A surface rich in lysine and arginine poses an awkward chemical problem. Its charged groups are flexible and comfortable in water, so a binder must repay the cost of displacing that water while also fitting the nonpolar side chains between them. The site considered here, on RPR2 from Hepatospora eriocheir, offered such a mixture across helices, strands and loops, and the binder was a nanobody.

The target sequence, possibly a single domain of the protein: MKKNNISVLEQINYLYKLAIKFPENKSFIKKIVNLTNHNQIKLGKLKRTICFKCNKVLILNKNLLMNYIKKESGFGLSRKCTECQSEKFYVFRNKK

The starting nanobody: QVQLQESGGGLVQAGGSLRLSCAASGRTPSTYDMGWFRQAPGKEREFVAAIDSLFGIANYADSVKGRFTISRDNAKNTVYLQMNSLKPEDTAVYYCAAYREEDDGYGDIYWGQGTQVTVSS

Co-folded model of the target and the binder:
């Protein structure tokens, strides 16, 4: 059962490299999303680099804006996709 | 879980250069994005630069682009901020930060104690 997942993981890695190289092309991320859904694969850290609303790789200062800002919920980090205006806001939780 | 120790602050003339260091220790420092924030007296803490843990991509505030360079040495768990062409407006306490987005909608952040940078005209 792991043999098929290894090949799928290799395909995902290849598609991701293409998405970084050609960031305007949505088809690479769309294919990654389809492969992960069909094969029940978790992307882990790569999820931070993908806008799942518009199927683009997020590249800082091209289609990803990061800002340290205060909102009603507190201070935090805003990560905004400029293609679809989707925002994820991570309120800071001080550790220690 | 993560401890941060800054060094390299001081007094420098306008136009000069300074290099800040931040050594990270504790549990899996390499999994955290690392960066620098600064806070001038009477002002809110502001983002300066960060380097992400996944791709090693550097990000800069507009006010420092072209003058500051962040880099990371994973073998030493240390992040550096090279500050060139310093201006009096760069005067602030500089804080090293380690942060990671979590599933629960929060960003866990650890702060260093800060190092003073003073740029005189």
């Amino acid at each position: 059962m792991k043999k098929n997942n290894i090949s799928v993981l290799e395909q995902i890695n290849y598609l991701y490299k293409l998405a970084i190289k050609f960031p305007e092309n949505k088809s690479f991320i769309k294919k990654i999303v389809n492969l992960t859904n069909h094969n029940q694969i978790k992307l882990g850290k790569l999820k931070r680099t993908i806008c799942f609303k518009c199927n683009k790789v997020l590249i800082l200062n091209k289609n990803l804006l990061m800002n340290y800002i205060k909102k009603e919920s507190g201070f935090g980090l805003s990560r905004k996709c400029t293609e679809c205006q989707s925002e994820k806001f991570y309120v800071f939780r001080n550790k220690k | 879980q993560v401890q941060l120790q800054e060094s390299g602050g001081g007094l420098v003339q306008a136009g000069g250069s300074l290099r800040l260091s931040c050594a990270a220790s504790g549990r899996t420092p390499s999994t955290y994005d690392m960066g620098w924030f600064r806070q001038a007296p009477g002002k809110e803490r502001e983002f300066v630069a960060a380097i992400d843990s996944l791709f090693g991509i550097a990000n800069y505030a507009d006010s420092v682009k072209g003058r500051f360079t962040i880099s990371r040495d994973n073998a030493k768990n240390t992040v550096y901020l090279q500050m060139n062409s310093l201006k009096p407006e760069d005067t602030a306490v500089y804080y090293c930060a380690a942060y990671r987005e979590e599933d629960d909608g929060y960003g866990d952040i650890y702060w260093g104690q800060g190092t003073q940078v003073t740029v005189s005209s």

All structures and effects on binding were computed, and none was tested by experiment. Numbering runs sequentially along each chain and follows no antibody scheme.

In the starting model, the binder's CDR3 ran alongside target residues V91 to K96, joined to them by backbone hydrogen bonds and side-chain contacts. CDR1 and CDR2 met the target's helical region around K45, R48 and T49, while framework residues F37 and F47 rested on target Y68. Each step made one substitution in the parent, meaning the best design so far, and was judged against it.

With I109G, the binder was predicted to grip the target more loosely than the parent did. In CDR3, I109 had packed against target F92 and N94 while its backbone hydrogen-bonded to R93 and K95. The glycine variant could not be placed reliably on the target. Glycine removes the side chain and frees the backbone, so packing and strand pairing may have suffered together.

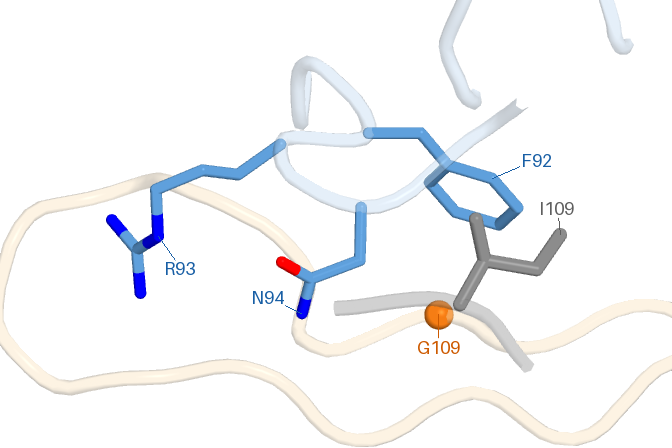
I109G beside target F92, R93 and N94, with the old side chain in gray, the new residue in orange and target residues in blue. Dashes in these pictures mark polar contacts in a single prediction; some don't hold up in repeat predictions, and the text doesn't count them.

After D33V, the expected affinity decreased. D33, in CDR1, had formed a salt bridge with target R48, and the variant gave no dependable model of the complex. Valine cannot offer arginine an opposite charge, which was a plausible reason for the loss.

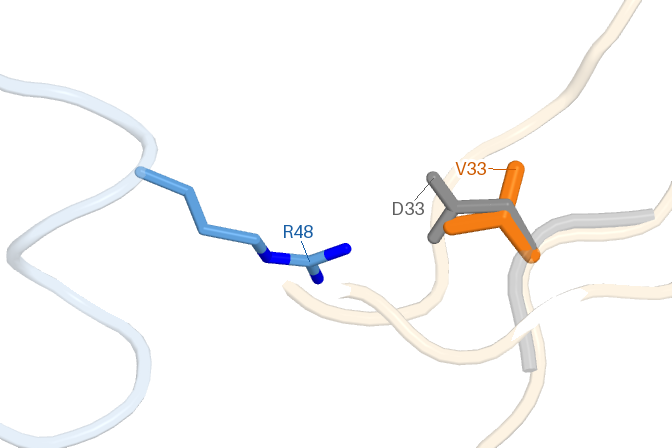
D33V near target R48, with the variant laid onto the earlier design's pose.

Y106P made what was predicted to be a worse binder. This CDR3 tyrosine had lain against target V91 and R93, and with proline the binding arrangement became uncertain. An aromatic ring gives a broad face to both a small hydrophobic group and an arginine. Proline lacks that face and also constrains the backbone, either of which could have mattered.

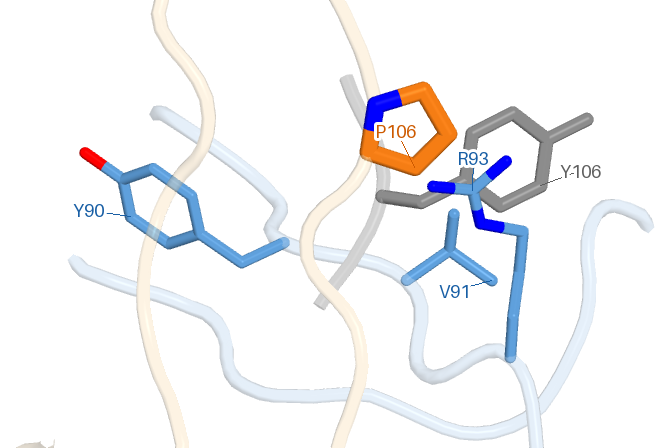
Y106P with target Y90, V91 and R93.

The computed effect of D108W on affinity was detrimental. D108, also in CDR3, had made a salt bridge with target R93 and rested against K95. No trustworthy pose emerged for the variant, but a bulky, neutral indole seemed a poor replacement for a small acid between basic residues.

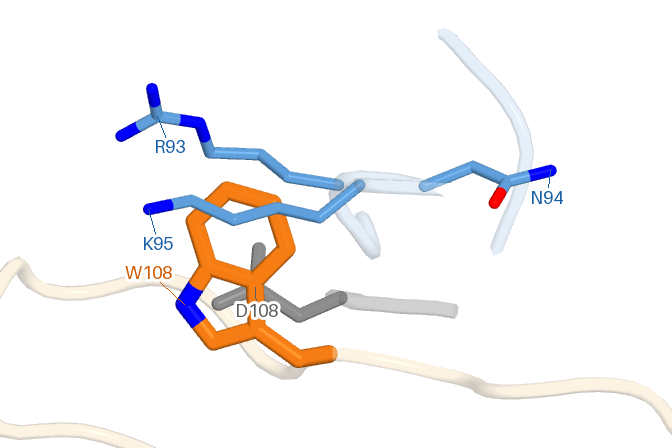
D108W alongside target R93, N94 and K95.

Once Y106L was made, the modelled grip was weaker than the parent's. Leucine kept hydrophobic character where tyrosine had covered target V91 and R93, yet this complex could not be modelled with confidence either. Since leucine imposes none of proline's backbone restrictions, the missing aromatic side chain was the simplest explanation common to the two substitutions.

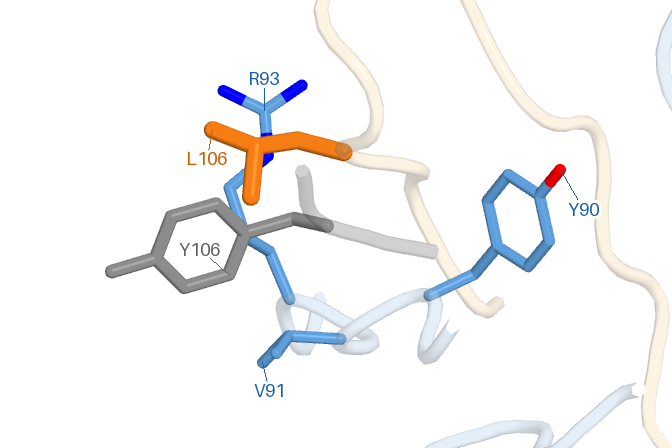
Y106L with target Y90, V91 and R93.

With D104Y, affinity was predicted to fall. Like D108, the binder's D104 had formed a salt bridge from CDR3 to target R93. The variant's position on the target was left unresolved. Tyrosine can stack on arginine, but that possibility apparently did not make up for the lost carboxylate.

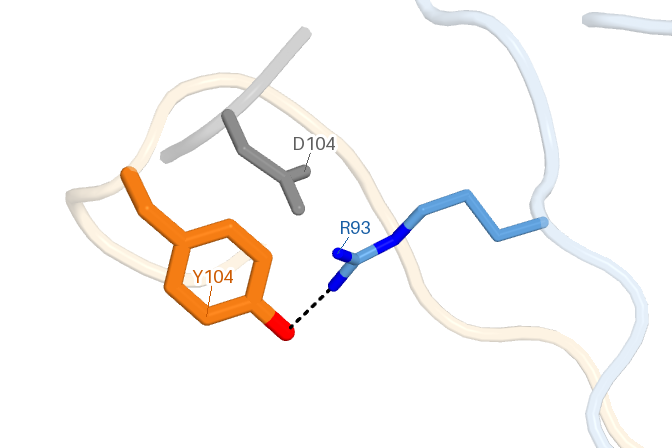
D104Y and target R93.

D104E gave a poorer binder in the prediction. Glutamate preserved the charge that had paired with target R93, but no convincing pose was found. It is only one methylene longer than aspartate, which suggested that reach and geometry mattered at this position as well as charge.

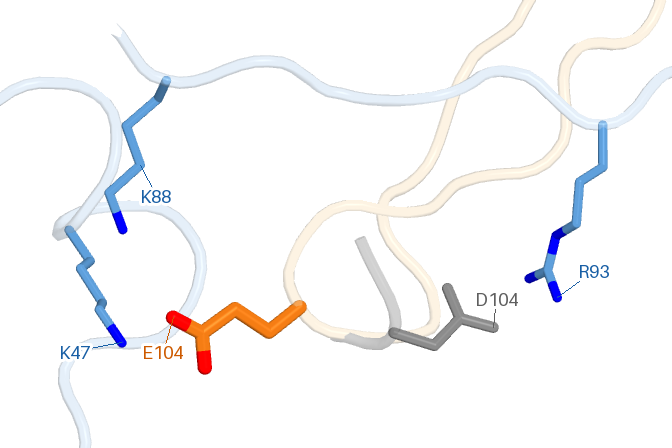
D104E with target K47, K88 and R93.

The expected effect of I109T on affinity was unfavorable. Threonine branches at the beta carbon, as isoleucine does, but it is smaller and carries a hydroxyl. The model was too uncertain to show what became of the packing on target F92 and N94. Branching alone was apparently insufficient, perhaps because F92 needed a larger nonpolar partner.

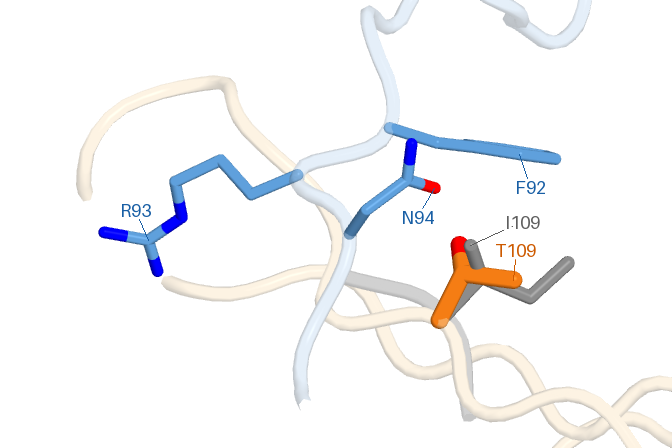
I109T beside target F92, R93 and N94.

Carrying Y110K, the binder was predicted to hold the target about as tightly as the parent, which was retained. Y110, at the end of CDR3, had leaned on target K95 and K96. Lysine found no lasting contact, and the backbone hydrogen bond from binder I109 to target K95 also disappeared. These contacts near the end of the target chain may therefore have contributed little.

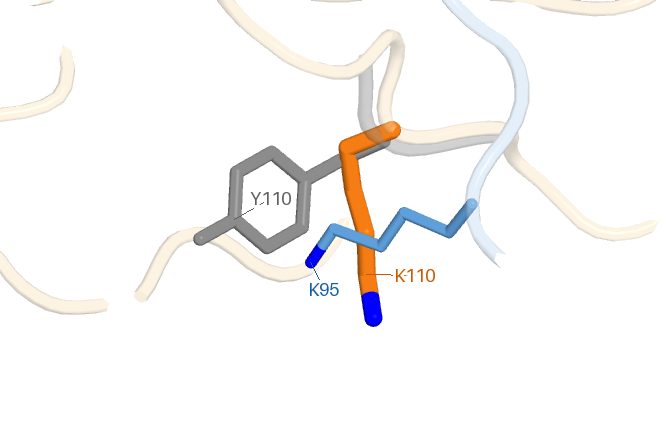
Y110K near target K95, with the old binder laid onto the new pose.

Following T31D, the predicted affinity increased. In CDR1, threonine had only grazed target K45, whereas aspartate formed a salt bridge with it. That pairing may have helped, although the comparison could not separate the value of adding a charge from that of removing threonine's branched side chain. The T31D design became the parent.

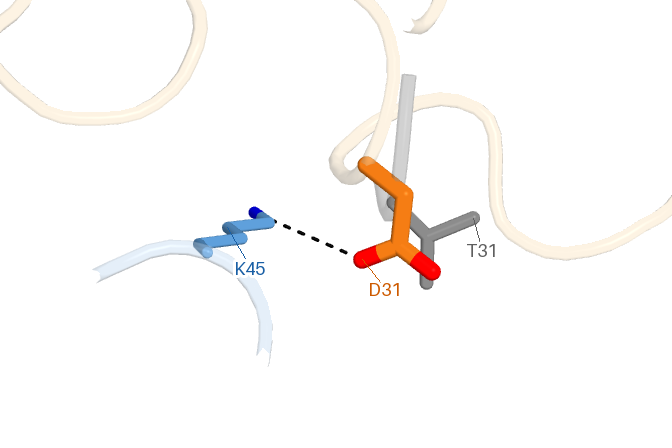
T31D and target K45.

D104W was predicted to yield a worse binder than this new parent. The salt bridge to target R93 was lost, and tryptophan settled on no target residue. Binder G105 gained a backbone hydrogen bond to target V91, evidently without compensating. Together with the tyrosine and glutamate results, this pointed to a need for a short acid at position 104.

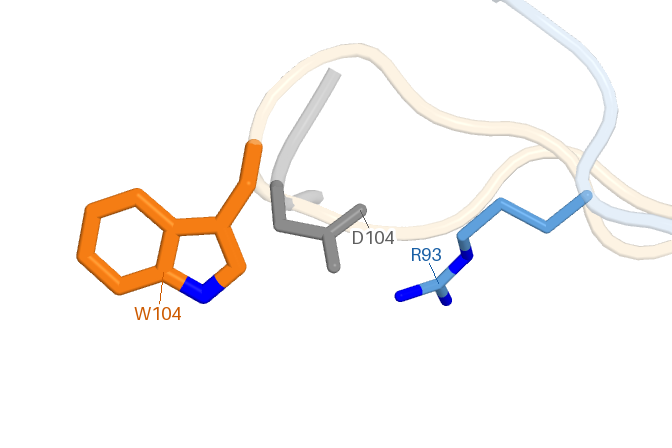
D104W and target R93.

No effect on affinity was expected from S30D, and the parent stayed unchanged. Serine at this CDR1 position had scarcely reached target K45, and aspartate did no more. An acid near a basic surface probably gains little unless it is positioned to engage a partner.

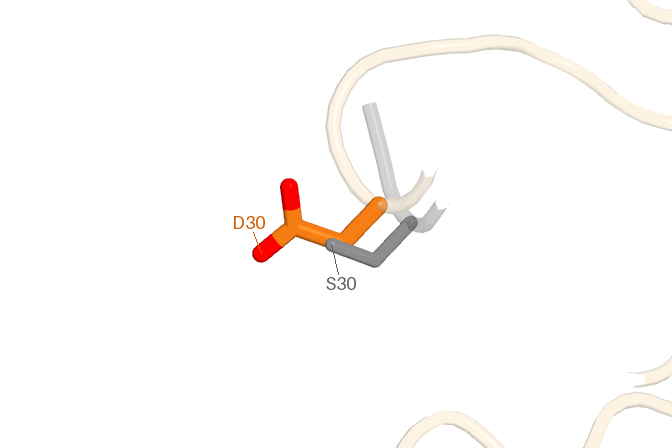
S30D, with no target residue close enough to be drawn.

Once D108Q was introduced, the computed hold on the target loosened. Glutamine still lay against target K95 but lost the salt bridge to R93. Next door, binder I109 lost its backbone hydrogen bonds to target R93 and K95 and its packing on N94. The aspartate may thus have held this stretch of CDR3 in register, a reading that also fitted D108W.

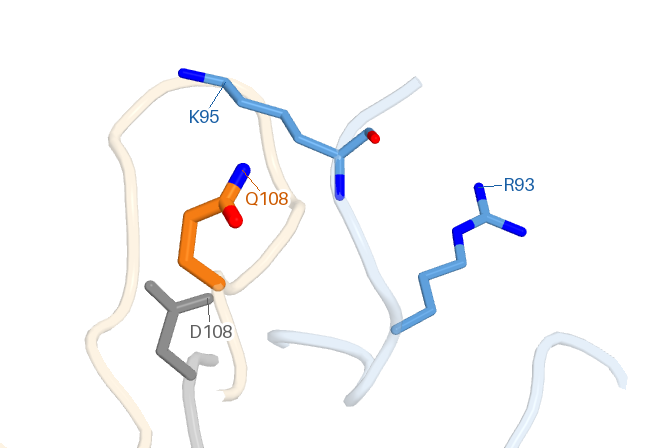
D108Q with target R93 and K95.

With F55L, the modelled affinity stayed put, and the substitution was not kept. In the parent, this CDR2 phenylalanine touched target T49, while leucine touched I20 instead. Elsewhere, binder E101 lost its salt bridge to target R79. One nonpolar contact may have stood in for another, though the contacts did not explain why the lost bridge had no apparent cost.

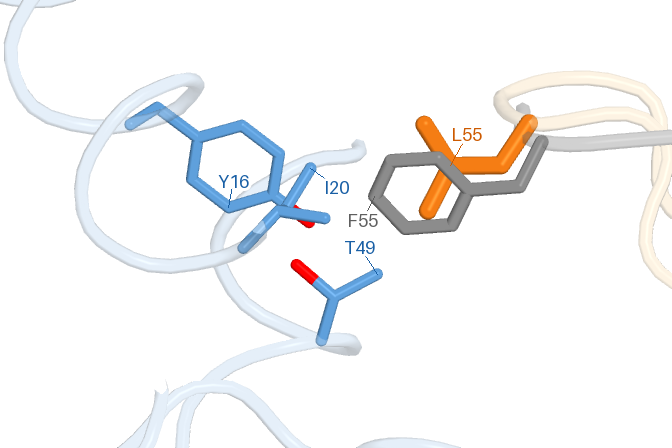
F55L among target Y16, I20 and T49.

I109L produced a weaker predicted binder. Leucine still packed against target F92, but the contact with N94 and the backbone hydrogen bonds to R93 and K95 were gone. Binder W111 lost its hydrogen bond to target N94, and binder E101 its salt bridge to R48. In exchange, E101 hydrogen-bonded to target Y90 and binder D108 paired with target K95. Because leucine and isoleucine are isomers, shape was the likely difference. Across the variants at this position, only isoleucine combined nonpolar bulk with the beta branching that favors an extended backbone.

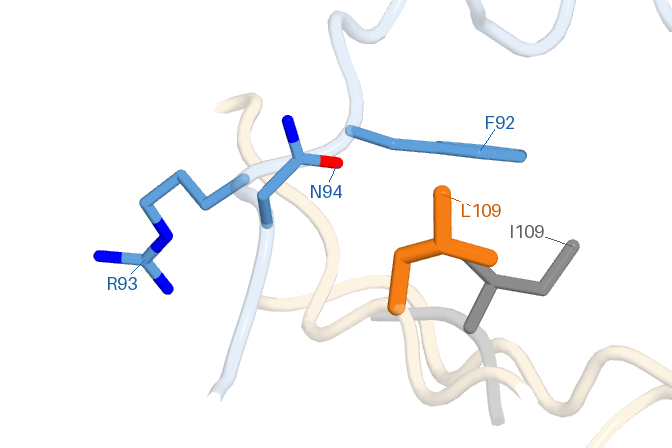
I109L beside target F92, R93 and N94.

The predicted effect of L54I on affinity was beneficial. In the parent's model, this CDR2 leucine rested on target T49, whereas isoleucine reached K45 as well. Binder N59 gained packing against target L60, while binder F55 left T49. Moving the branch closer to the backbone may have seated the loop better against the helix, where lysine's hydrocarbon stem can serve as a packing surface. L54I was carried forward with T31D.

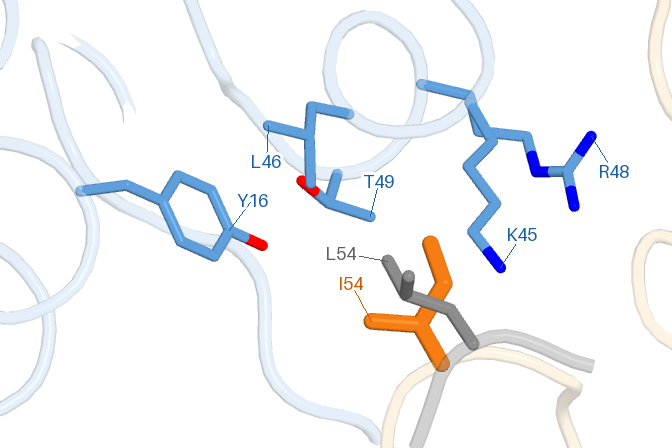
L54I with target Y16, K45, L46, R48 and T49.

Once G107A was made, the binder was expected to grip more tightly than the parent. Alanine preserved this CDR3 position's backbone hydrogen bonds to target V91 and R93 and added packing against F92. Its methyl group probably filled a little space by the ring, and it may also have reduced the cost of ordering the loop. The parent now carried T31D+L54I+G107A.

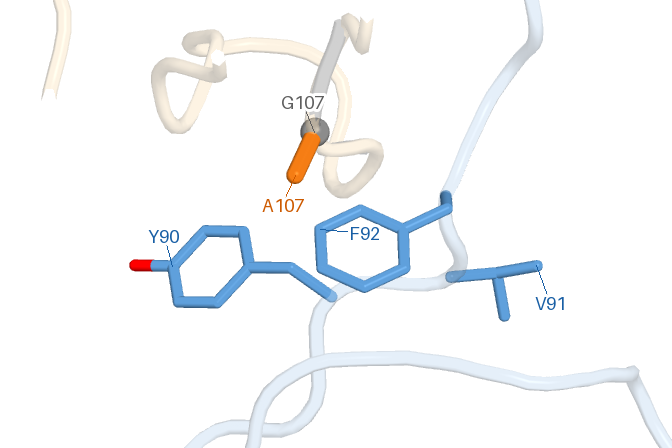
G107A alongside target Y90, V91 and F92.

After D31Q, the predicted affinity was about the same, so D31 remained. In this parent's model, the CDR1 aspartate only brushed target K45 and R48, and glutamine made similarly faint contact with R48. The salt bridge seen when T31D was introduced had not persisted, which suggested that a negative charge here was dispensable in this background.

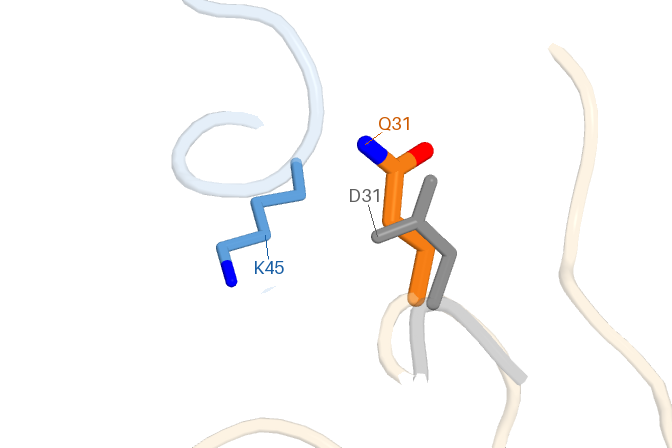
D31Q and target K45.

The best design overall was T31D+L54I+G107A, which was predicted to be a far better binder than the starting nanobody and had a confidently modelled interface.

Its sequence: QVQLQESGGGLVQAGGSLRLSCAASGRTPSDYDMGWFRQAPGKEREFVAAIDSIFGIANYADSVKGRFTISRDNAKNTVYLQMNSLKPEDTAVYYCAAYREEDDGYADIYWGQGTQVTVSS

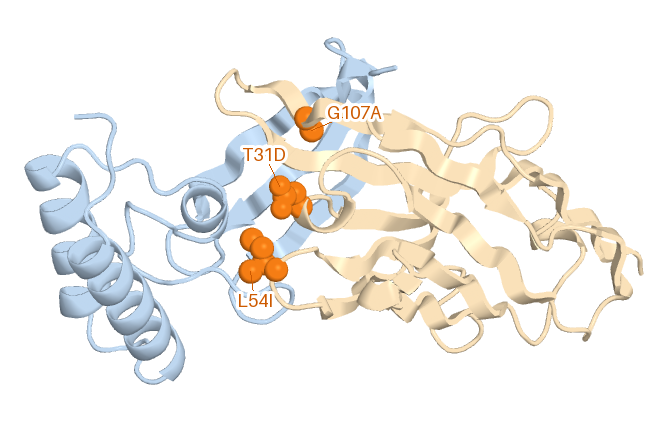
The whole final complex, with the target in pale blue, the binder in pale orange and the side chains that differ from the start as orange spheres.

Above all, the predictions favored a CDR3 that paired its backbone with target V91 and R93 and supported that pairing with closely fitted side chains. On the binder, this meant aspartates at 104 and 108 for target R93, tyrosine at 106 across V91 and R93, and alanine at 107 and isoleucine at 109 against F92. Around the target's helical region, they favored an acid at binder position 33 and isoleucine at 54 against T49, although the final model no longer showed D33 bridging to R48. In that model, binder E101 paired with target R48 and R79, and binder F37, F47 and Y99 gathered around target Y68, but no step tested these positions.

The edges were more permissive. Binder position 31 did better in the predictions with aspartate than with threonine and later accepted glutamine, while positions 30, 55 and 110 each tolerated the one alternative tried. The predictions argued against neutralizing the acids at 33, 104 and 108, removing the ring at 106, or shrinking the side chain at 109. They also disfavored seemingly conservative exchanges in the heart of CDR3, glutamate at 104 and leucine at 109, where this target appeared to select for length and branching as well as chemical class.